Scientist: A phenylalanine near the end of the target chain stands out at this site, an aromatic ring in a neighbourhood full of acidic side chains. The target is a bacterial MafI family immunity protein, and the binder is a helical minibinder of 94 residues.

Target sequence: MLKNSNIRLVKVIIDLAIFLEFTSEELLNPDSAIETMEQMAAELQLLNDDEKQEVIKLFQDLSDNYTGEAYDYVKGLPEFLGLI

Starting binder: SSGGPPLIRFYRMIMRLIFAKSPEEIREILREYIEERMRASKKYDKERLERLEEFIRRWLEIYRDKVSEELREKILEVAEEVVEEFIKKLEEAQ

Backbone model:
């Protein structure tokens, strides 16, 4: 069952991931970005299979709200985060 | 910009490693990544290179369902060798 709160939380995850990916290394150390993404992915790995499928669908549904490089990146996030 | 998105380049490298078919392929994937990072960033120095092996280890755990224990161990073994190779190159260039 999808809740509005889950949609909002996945949107926050997406926007933070975009920040980590596209922020210049002058402003954000790439090693810190890699480590932060690993921590996010590790937390999502704790979901059971049904919960992972729900989250994957939310990533896919929300990706249509993005364009250009961000869209391409968001489309790849379920795989990058190890959910697929 | 020569500083293209570093996270997707890292993800791509890891994904290529988990589908590698030989130690030689693992080595080439790692060399390509390190060379690309060094060309793209003057800040990719010895310290970041030393951390690369640890990042690979942690991300292989994220993908543990996609990689056999045997392949994971081989990737880490080759990564240690390649990282040391590039650290020596950096030290020789100083």
């Amino acid at each position: 069952m999808l809740k509005n709160s889950n949609i909002r939380l996945v949107k926050v995850i997406i926007d933070l991931a975009i920040f980590l990916e596209f922020t210049s290394e002058e402003l954000l150390n790439p090693d810190s970005a890699i480590e932060t993404m690993e921590q996010m992915a590790a937390e999502l790995q704790l979901l059971n299979d049904d919960e992972k499928q729900e989250v994957i669908k939310l990533f896919q549904d929300l990706s249509d709200n993005y364009t250009g490089e961000a869209y391409d990146y968001v489309k790849g996030l379920p795989e990058f985060l190890g959910l697929i | 910009s020569s500083g293209g998105p570093p996270l997707i380049r890292f993800y791509r490298m890891i994904m290529r490693l988990i589908f590698a078919k030989s130690p030689e392929e693992i080595r080439e994937i790692l060399r390509e990544y390190i060379e690309e990072r060094m060309r793209a960033s003057k800040k990719y120095d010895k310290e970041r290179l030393e951390r690369l092996e640890e990042f690979i280890r942690r991300w292989l755990e994220i993908y543990r369902d996609k990689v056999s224990e045997e392949l994971r161990e081989k990737i880490l073994e080759v990564a240690e060798e390649v990282v040391e190779e590039f650290i020596k190159k950096l030290e020789e260039a100083q």

Colleague: That is the target's Phe80. All the structures and binding effects we discuss are computed, not measured.

Scientist: How do R48L and Y63I together alter the way the binder recognises the target?

Colleague: Predicted recognition worsens. In the binder's third helix, Arg48 forms a salt bridge with target Glu25 and touches Asp31, while Tyr63 lies against target Phe80 and Gly82 and hydrogen-bonds to the Phe80 backbone. Neither replacement has a polar side chain to make such bonds. The design cannot be placed reliably on the target, and the two effects cannot be separated.

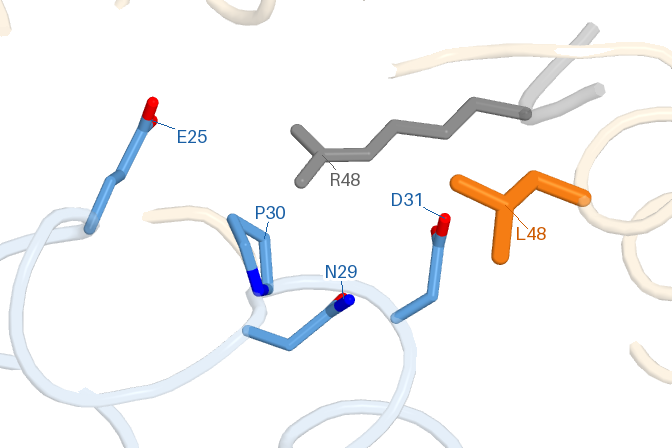
R48L near target Glu25 and Asp31, with the old side chain gray, the new one orange and target residues blue. Each close-up shows one of several predicted models, with close polar atoms joined by dashes; a bond that most other predictions lack is treated as absent in the text.

Scientist: Does F10H strengthen or weaken the complex?

Colleague: It weakens the modelled complex greatly. Phe10, in the binder's first helix, rests on target Ile34. Histidine is smaller and more polar, probably a poor partner for that hydrocarbon side chain, though its placement is too uncertain to say.

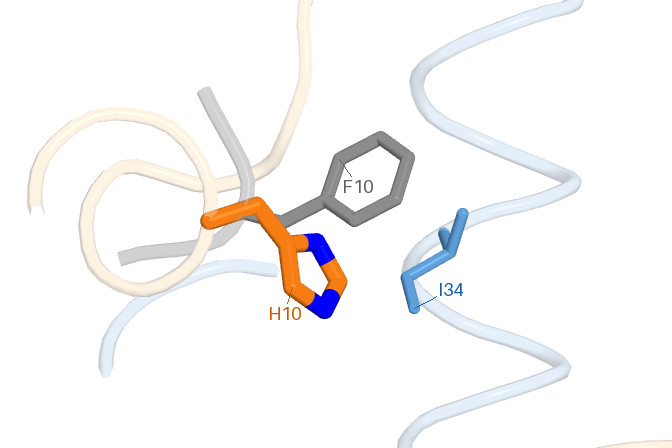
F10H beside target Ile34.

Scientist: Is I62A bad news for binding?

Colleague: Yes, predicted binding suffers. Ile62, in the binder's third helix, covers target Ala41 and Ala42. Another alanine presumably cannot reach across to such short side chains, although no dependable binding geometry emerges. The starting binder remains the current lead.

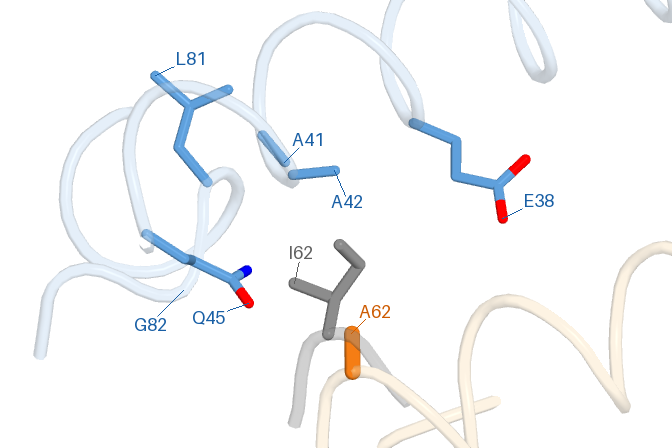
I62A opposite target Ala41 and Ala42.

Scientist: Do P5G and Y11F strengthen the binder's hold?

Colleague: Yes, the computed hold is far stronger. Pro5, in the loop before the binder's first helix, only leans on target Glu21. Glycine has the backbone NH that proline lacks and makes a backbone hydrogen bond to that residue, while binder Pro6 gains contact with it too. In the helix, the ring at position 11 keeps target Phe80 and trades Tyr73 for Glu79. This design alone cannot divide the credit, and both mutations enter the current lead.

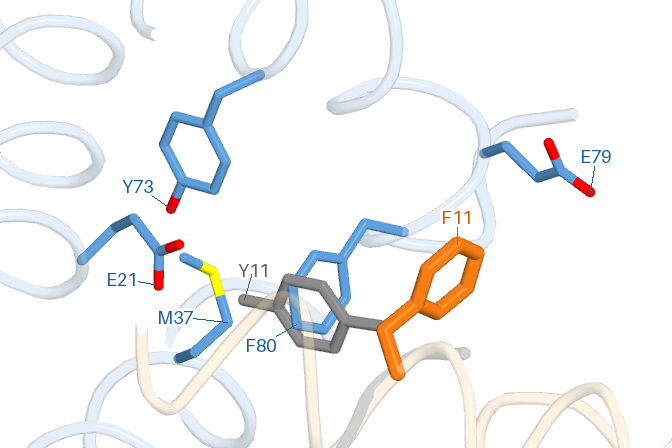
Y11F among target Tyr73, Glu79 and Phe80.

Scientist: What does P6E do to recognition?

Colleague: It worsens in the prediction. Pro6, at the start of the binder's first helix, touches target Glu21 and Pro30. Glutamate keeps the Pro30 contact and adds a backbone hydrogen bond to Glu21, but brings negative charge close to target Glu25. Repulsion may outweigh the new bond. Among other shifts, binder Arg37 loses its salt bridge to target Asp31.

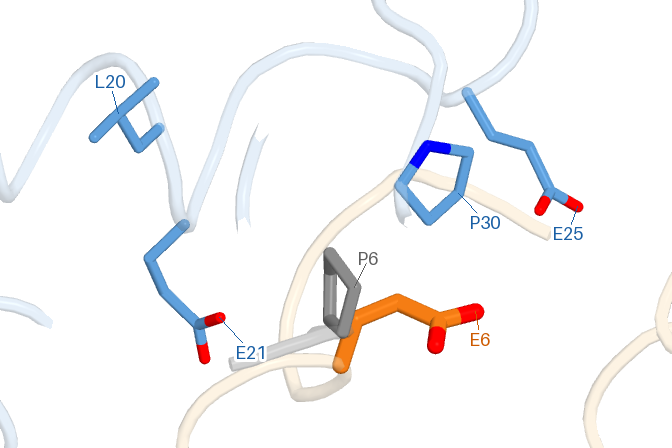
P6E near target Glu21, Glu25 and Pro30.

Scientist: Is the complex stronger or weaker with F11Y?

Colleague: Stronger, as modelled. The restored tyrosine stays on target Phe80 and leaves Glu79, while binder Ile8 gains contact with Phe80. The hydroxyl shows no hydrogen bond to the target, so the benefit may lie in how the neighbours settle. This becomes the current lead. It differs from the start only by P5G, which therefore accounts for the earlier gain.

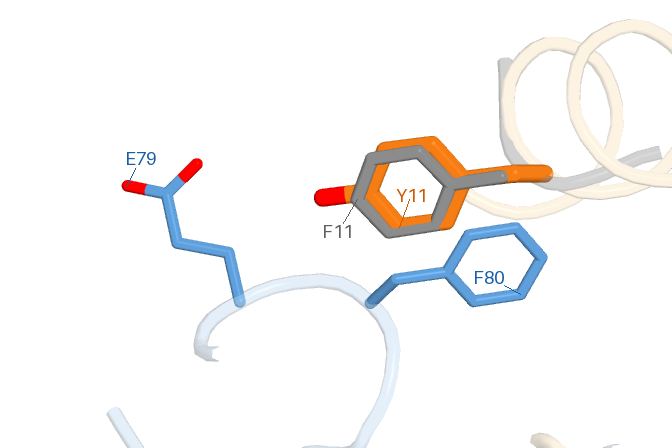
F11Y beside target Glu79 and Phe80.

Scientist: Are F19E and F86Y bad news?

Colleague: No, they are neutral news for predicted binding. These positions, in the binder's first and fourth helices, make no lasting contact with the target before or after, which probably explains the indifference. Neither mutation is kept.

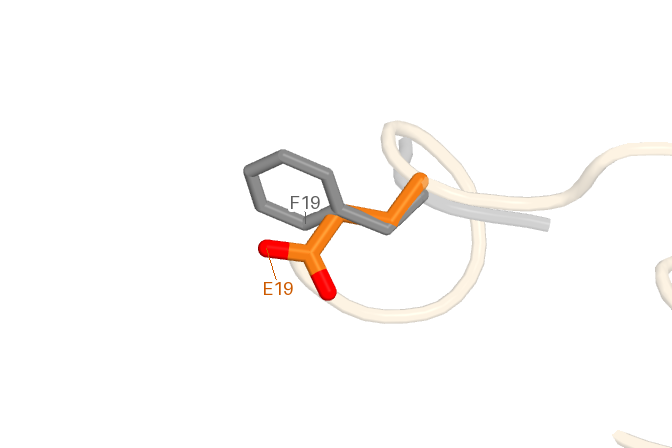
F19E, with no target residue near enough to draw.

Scientist: Does L7A give a firmer hold?

Colleague: No, the expected hold is weaker. Leu7, in the binder's first helix, nestles among target Leu20, Glu21, Ala33, Ile34, Met37 and Phe80. Alanine keeps the backbone hydrogen bond to Glu21 and still touches Met37 and Phe80, but loses the rest. It likely leaves this mostly hydrophobic pocket underfilled.

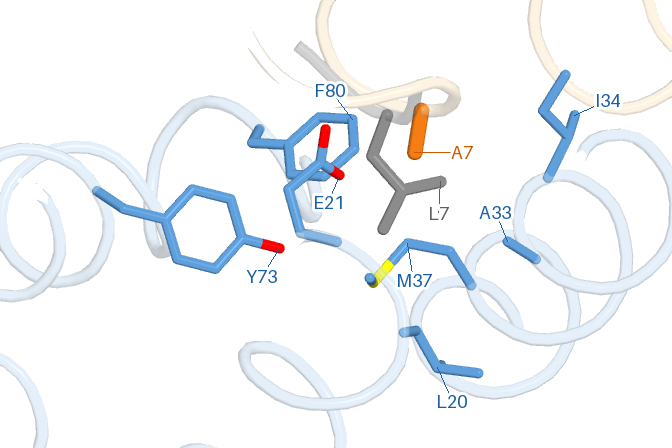
L7A amid target Leu20, Ala33, Ile34, Met37 and Phe80.

Scientist: How does recognition change with P6E and F55R together?

Colleague: It is predicted to worsen sharply. Binder Glu6 again approaches target Glu25. In the binder's third helix, Phe55 lies across target Asp31, Ile34 and Glu35, whereas arginine leaves Glu35 and forms a salt bridge with Asp31. Binder Arg48 also pairs with Asp31, but Arg37 loses that partner and Arg58 loses its bridge to target Glu35. The new charge pairs may merely displace old ones, though F55R's own share is unknown.

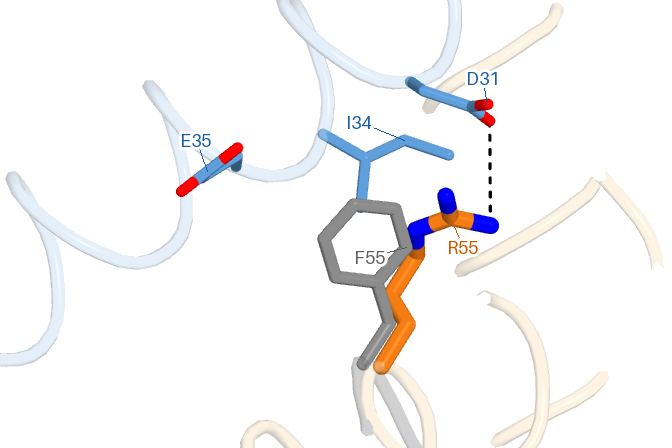
F55R against target Asp31, Ile34 and Glu35.

Scientist: Do Y11I and I62L strengthen or weaken the complex?

Colleague: They weaken it in the model. Binder Ile11 retains target Phe80 and adds Met37, and Leu62 covers the same target alanines as isoleucine. However, binder Leu7 loses target Ala33, Phe80 and its backbone bond to Glu21. One or both changes in shape may unseat the first helix.

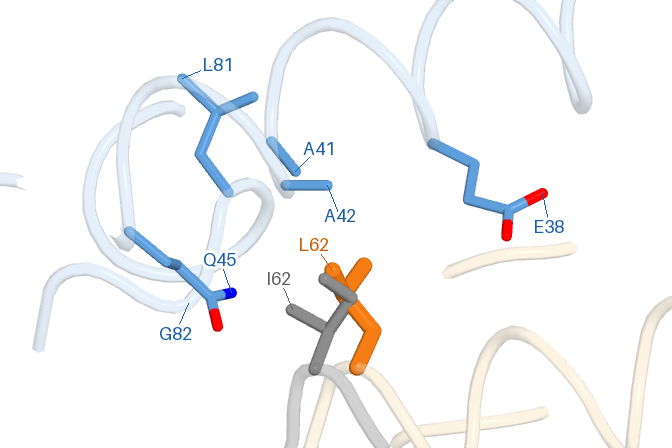
I62L opposite target Ala41 and Ala42.

Scientist: Do R9K and Y33I spell trouble?

Colleague: Yes, computed binding suffers. Arg9, in the binder's first helix, forms a salt bridge with target Glu25, which the shorter lysine does not sustain despite its matching charge. Tyr33, in the binder's second helix, grazes target Ile34, while isoleucine makes no steady contact. Binder Ile8 and Phe55 lose contacts too, so the missing bridge is only one possible cause.

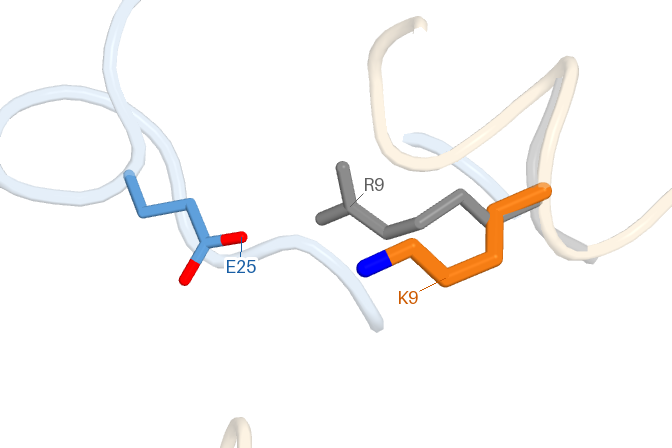
R9K near target Glu25.

Scientist: Does G5E tighten the binder's hold?

Colleague: No, predicted binding gets weaker. Glutamate still touches target Glu21, but the backbone hydrogen bond made by Gly5 disappears, and the new charge sits close to target Glu21 and Glu69. Binder Ile8 also comes off target Phe80. Both repulsion and the loss of glycine's flexibility could contribute.

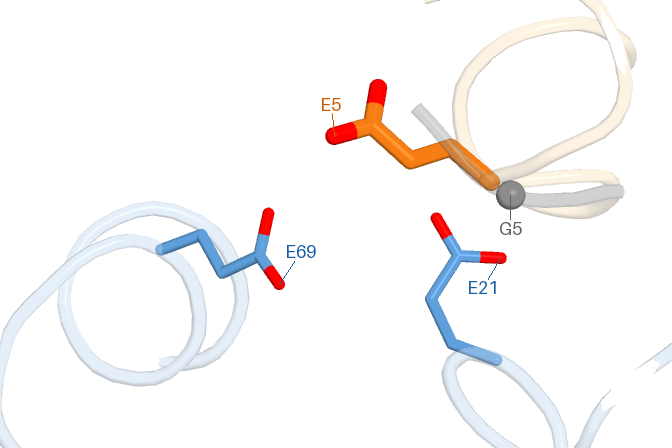
G5E near target Glu21 and Glu69.

Scientist: How do I8L and I62K affect recognition?

Colleague: Modelled recognition is far worse. Binder Leu8 keeps isoleucine's backbone bond to target Glu21 and its packing with Glu21 and Tyr73, but misses Phe80. Binder Lys62 still covers target Ala41 and Ala42, reaches Gln45 and forms a salt bridge with Glu38. Putting a charge beside a nonpolar patch may cost more than the bridge returns, but either mutation could drive the loss.

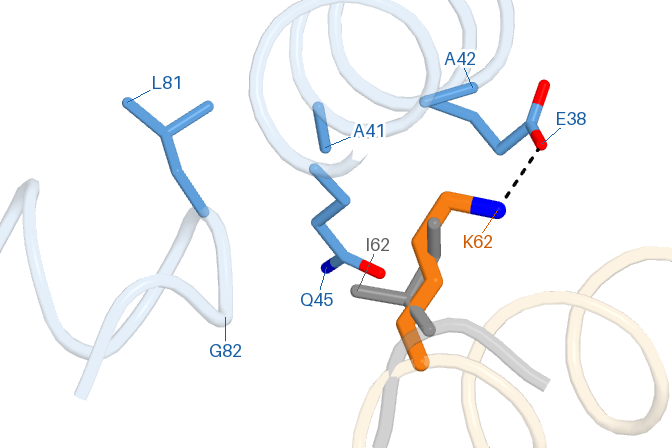
I62K among target Glu38, Ala41, Ala42 and Gln45.

Scientist: Does L7E strengthen or weaken the complex?

Colleague: It weakens the predicted complex severely. The pocket contacts and backbone bond of binder Leu7 all vanish, leaving glutamate with no stable partner on the target. Burying a carboxylate among hydrophobic residues, next to target Glu21, is probably too costly.

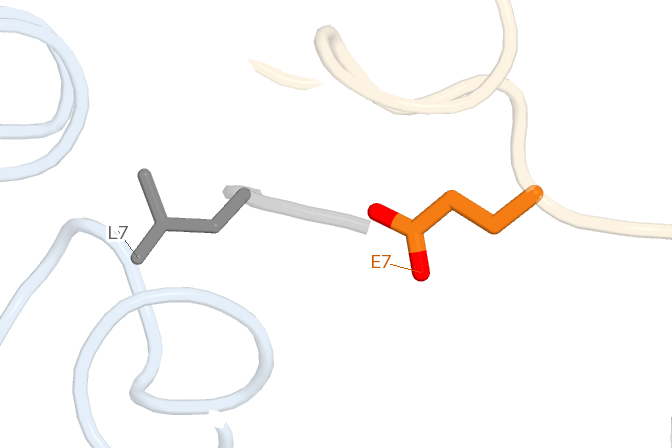
L7E, with the old binder laid onto the new pose and no target residue near enough to draw.

Scientist: Are L7Q and R51K bad news for binding?

Colleague: Yes, it is expected to suffer. Binder Gln7 keeps the backbone bond to target Glu21 but packs only against Met37, suggesting that even an uncharged polar group suits the pocket poorly. Arg51, in the binder's third helix, has a salt bridge to target Asp31, which lysine only brushes. Both losses may matter.

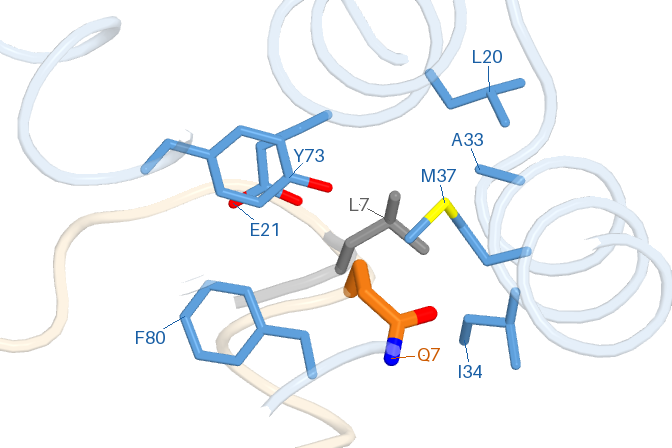
L7Q near target Leu20, Glu21, Met37 and Phe80.

Scientist: Does the binder hold on better with Y11F and Y33E?

Colleague: No, the computed hold weakens. Binder Phe11 stays on target Phe80 while Ile8 loses it, matching the earlier comparison of these rings. Binder Glu33 gives up tyrosine's faint contact with target Ile34. Binder Arg37 and Arg58 lose bridges to target Asp31 and Glu35, although Arg48 gains one to Asp31. The cost of Y33E itself is unclear.

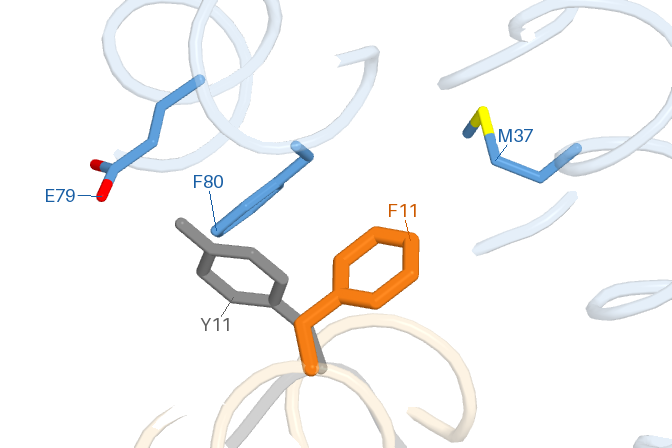
Y11F near target Met37, Glu79 and Phe80.

Scientist: How does L7W alter recognition?

Colleague: Predicted recognition worsens. Tryptophan keeps the backbone bond to target Glu21 and touches Met37, Tyr73 and Phe80, but loses Leu20, Ala33 and Ile34. Binder Tyr11 gains a hydrogen bond to target Glu79, while Trp59 loses target Phe80. The broad ring seems unable to settle where leucine fits, so hydrophobicity alone appears insufficient.

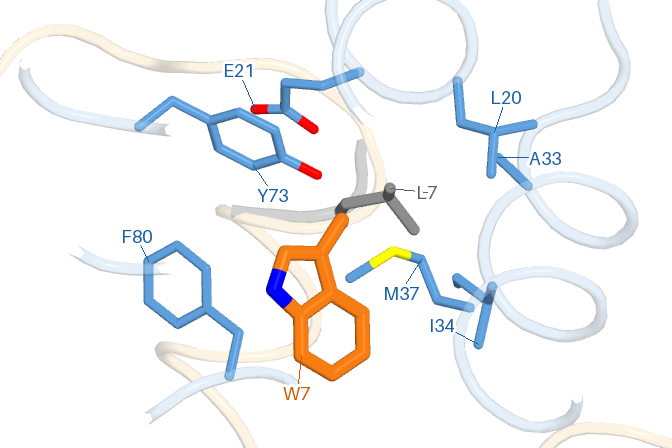
L7W amid target Leu20, Met37, Tyr73 and Phe80.

Scientist: Do Y11K and K66Q strengthen or weaken the complex?

Colleague: Neither, as modelled. Binder Lys11 still lies against target Phe80 and adds a salt bridge to Glu79. In the binder's third helix, Lys66 hydrogen-bonds to the backbone of target Ile84, whereas glutamine makes only glancing contact. A gain and a loss may cancel, or both may be small. The current lead stands.

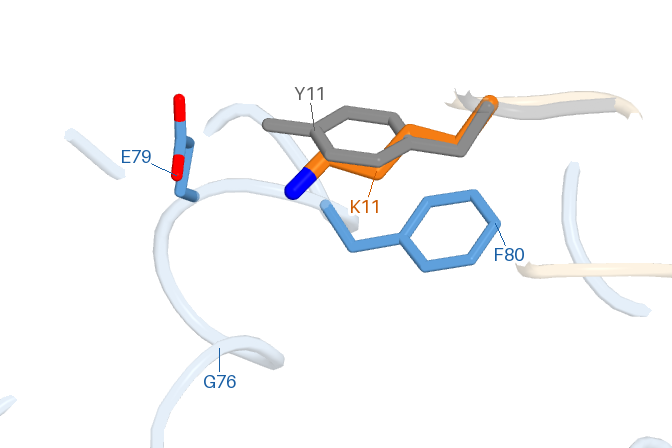
Y11K beside target Glu79 and Phe80.

Scientist: Which design is best overall?

Colleague: The starting binder with P5G alone. It has a confidently modelled interface and far better predicted binding than the start.

Final binder: SSGGGPLIRFYRMIMRLIFAKSPEEIREILREYIEERMRASKKYDKERLERLEEFIRRWLEIYRDKVSEELREKILEVAEEVVEEFIKKLEEAQ

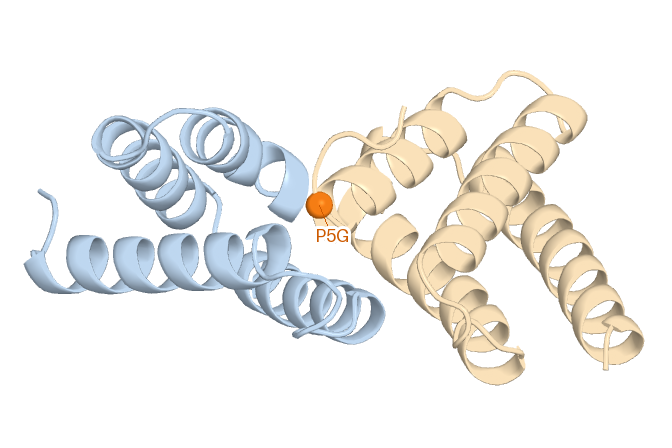
The final complex, with the target pale blue, the binder pale orange and the changed position, P5G, as orange spheres.

Scientist: So what does this target want from a binder?

Colleague: The predictions favor hydrophobic side chains of the fitting size, bordered by positive charges. On the binder, that means leucine at 7 for the pocket around target Leu20 and Met37, phenylalanine at 10 against target Ile34, and isoleucine at 62 over target Ala41 and Ala42. Glycine at 5 lets the backbone bond to target Glu21. Tyrosine at 11 beats phenylalanine, though lysine there is tolerated alongside K66Q.

Binder Ile8, Trp59 and Tyr63 also surround target Phe80, Phe55 covers target Ile34, and Arg9, Arg37, Arg51 and Arg58 pair with target Glu25, Asp31, Glu35 and Glu38. None of these binder residues is mutated alone, so their individual importance is less certain.

The predictions argue against acidic residues at binder positions 5 to 7, a smaller, bulkier or polar residue at 7, histidine at 10 and alanine at 62. They also caution against giving up close packing for an extra salt bridge.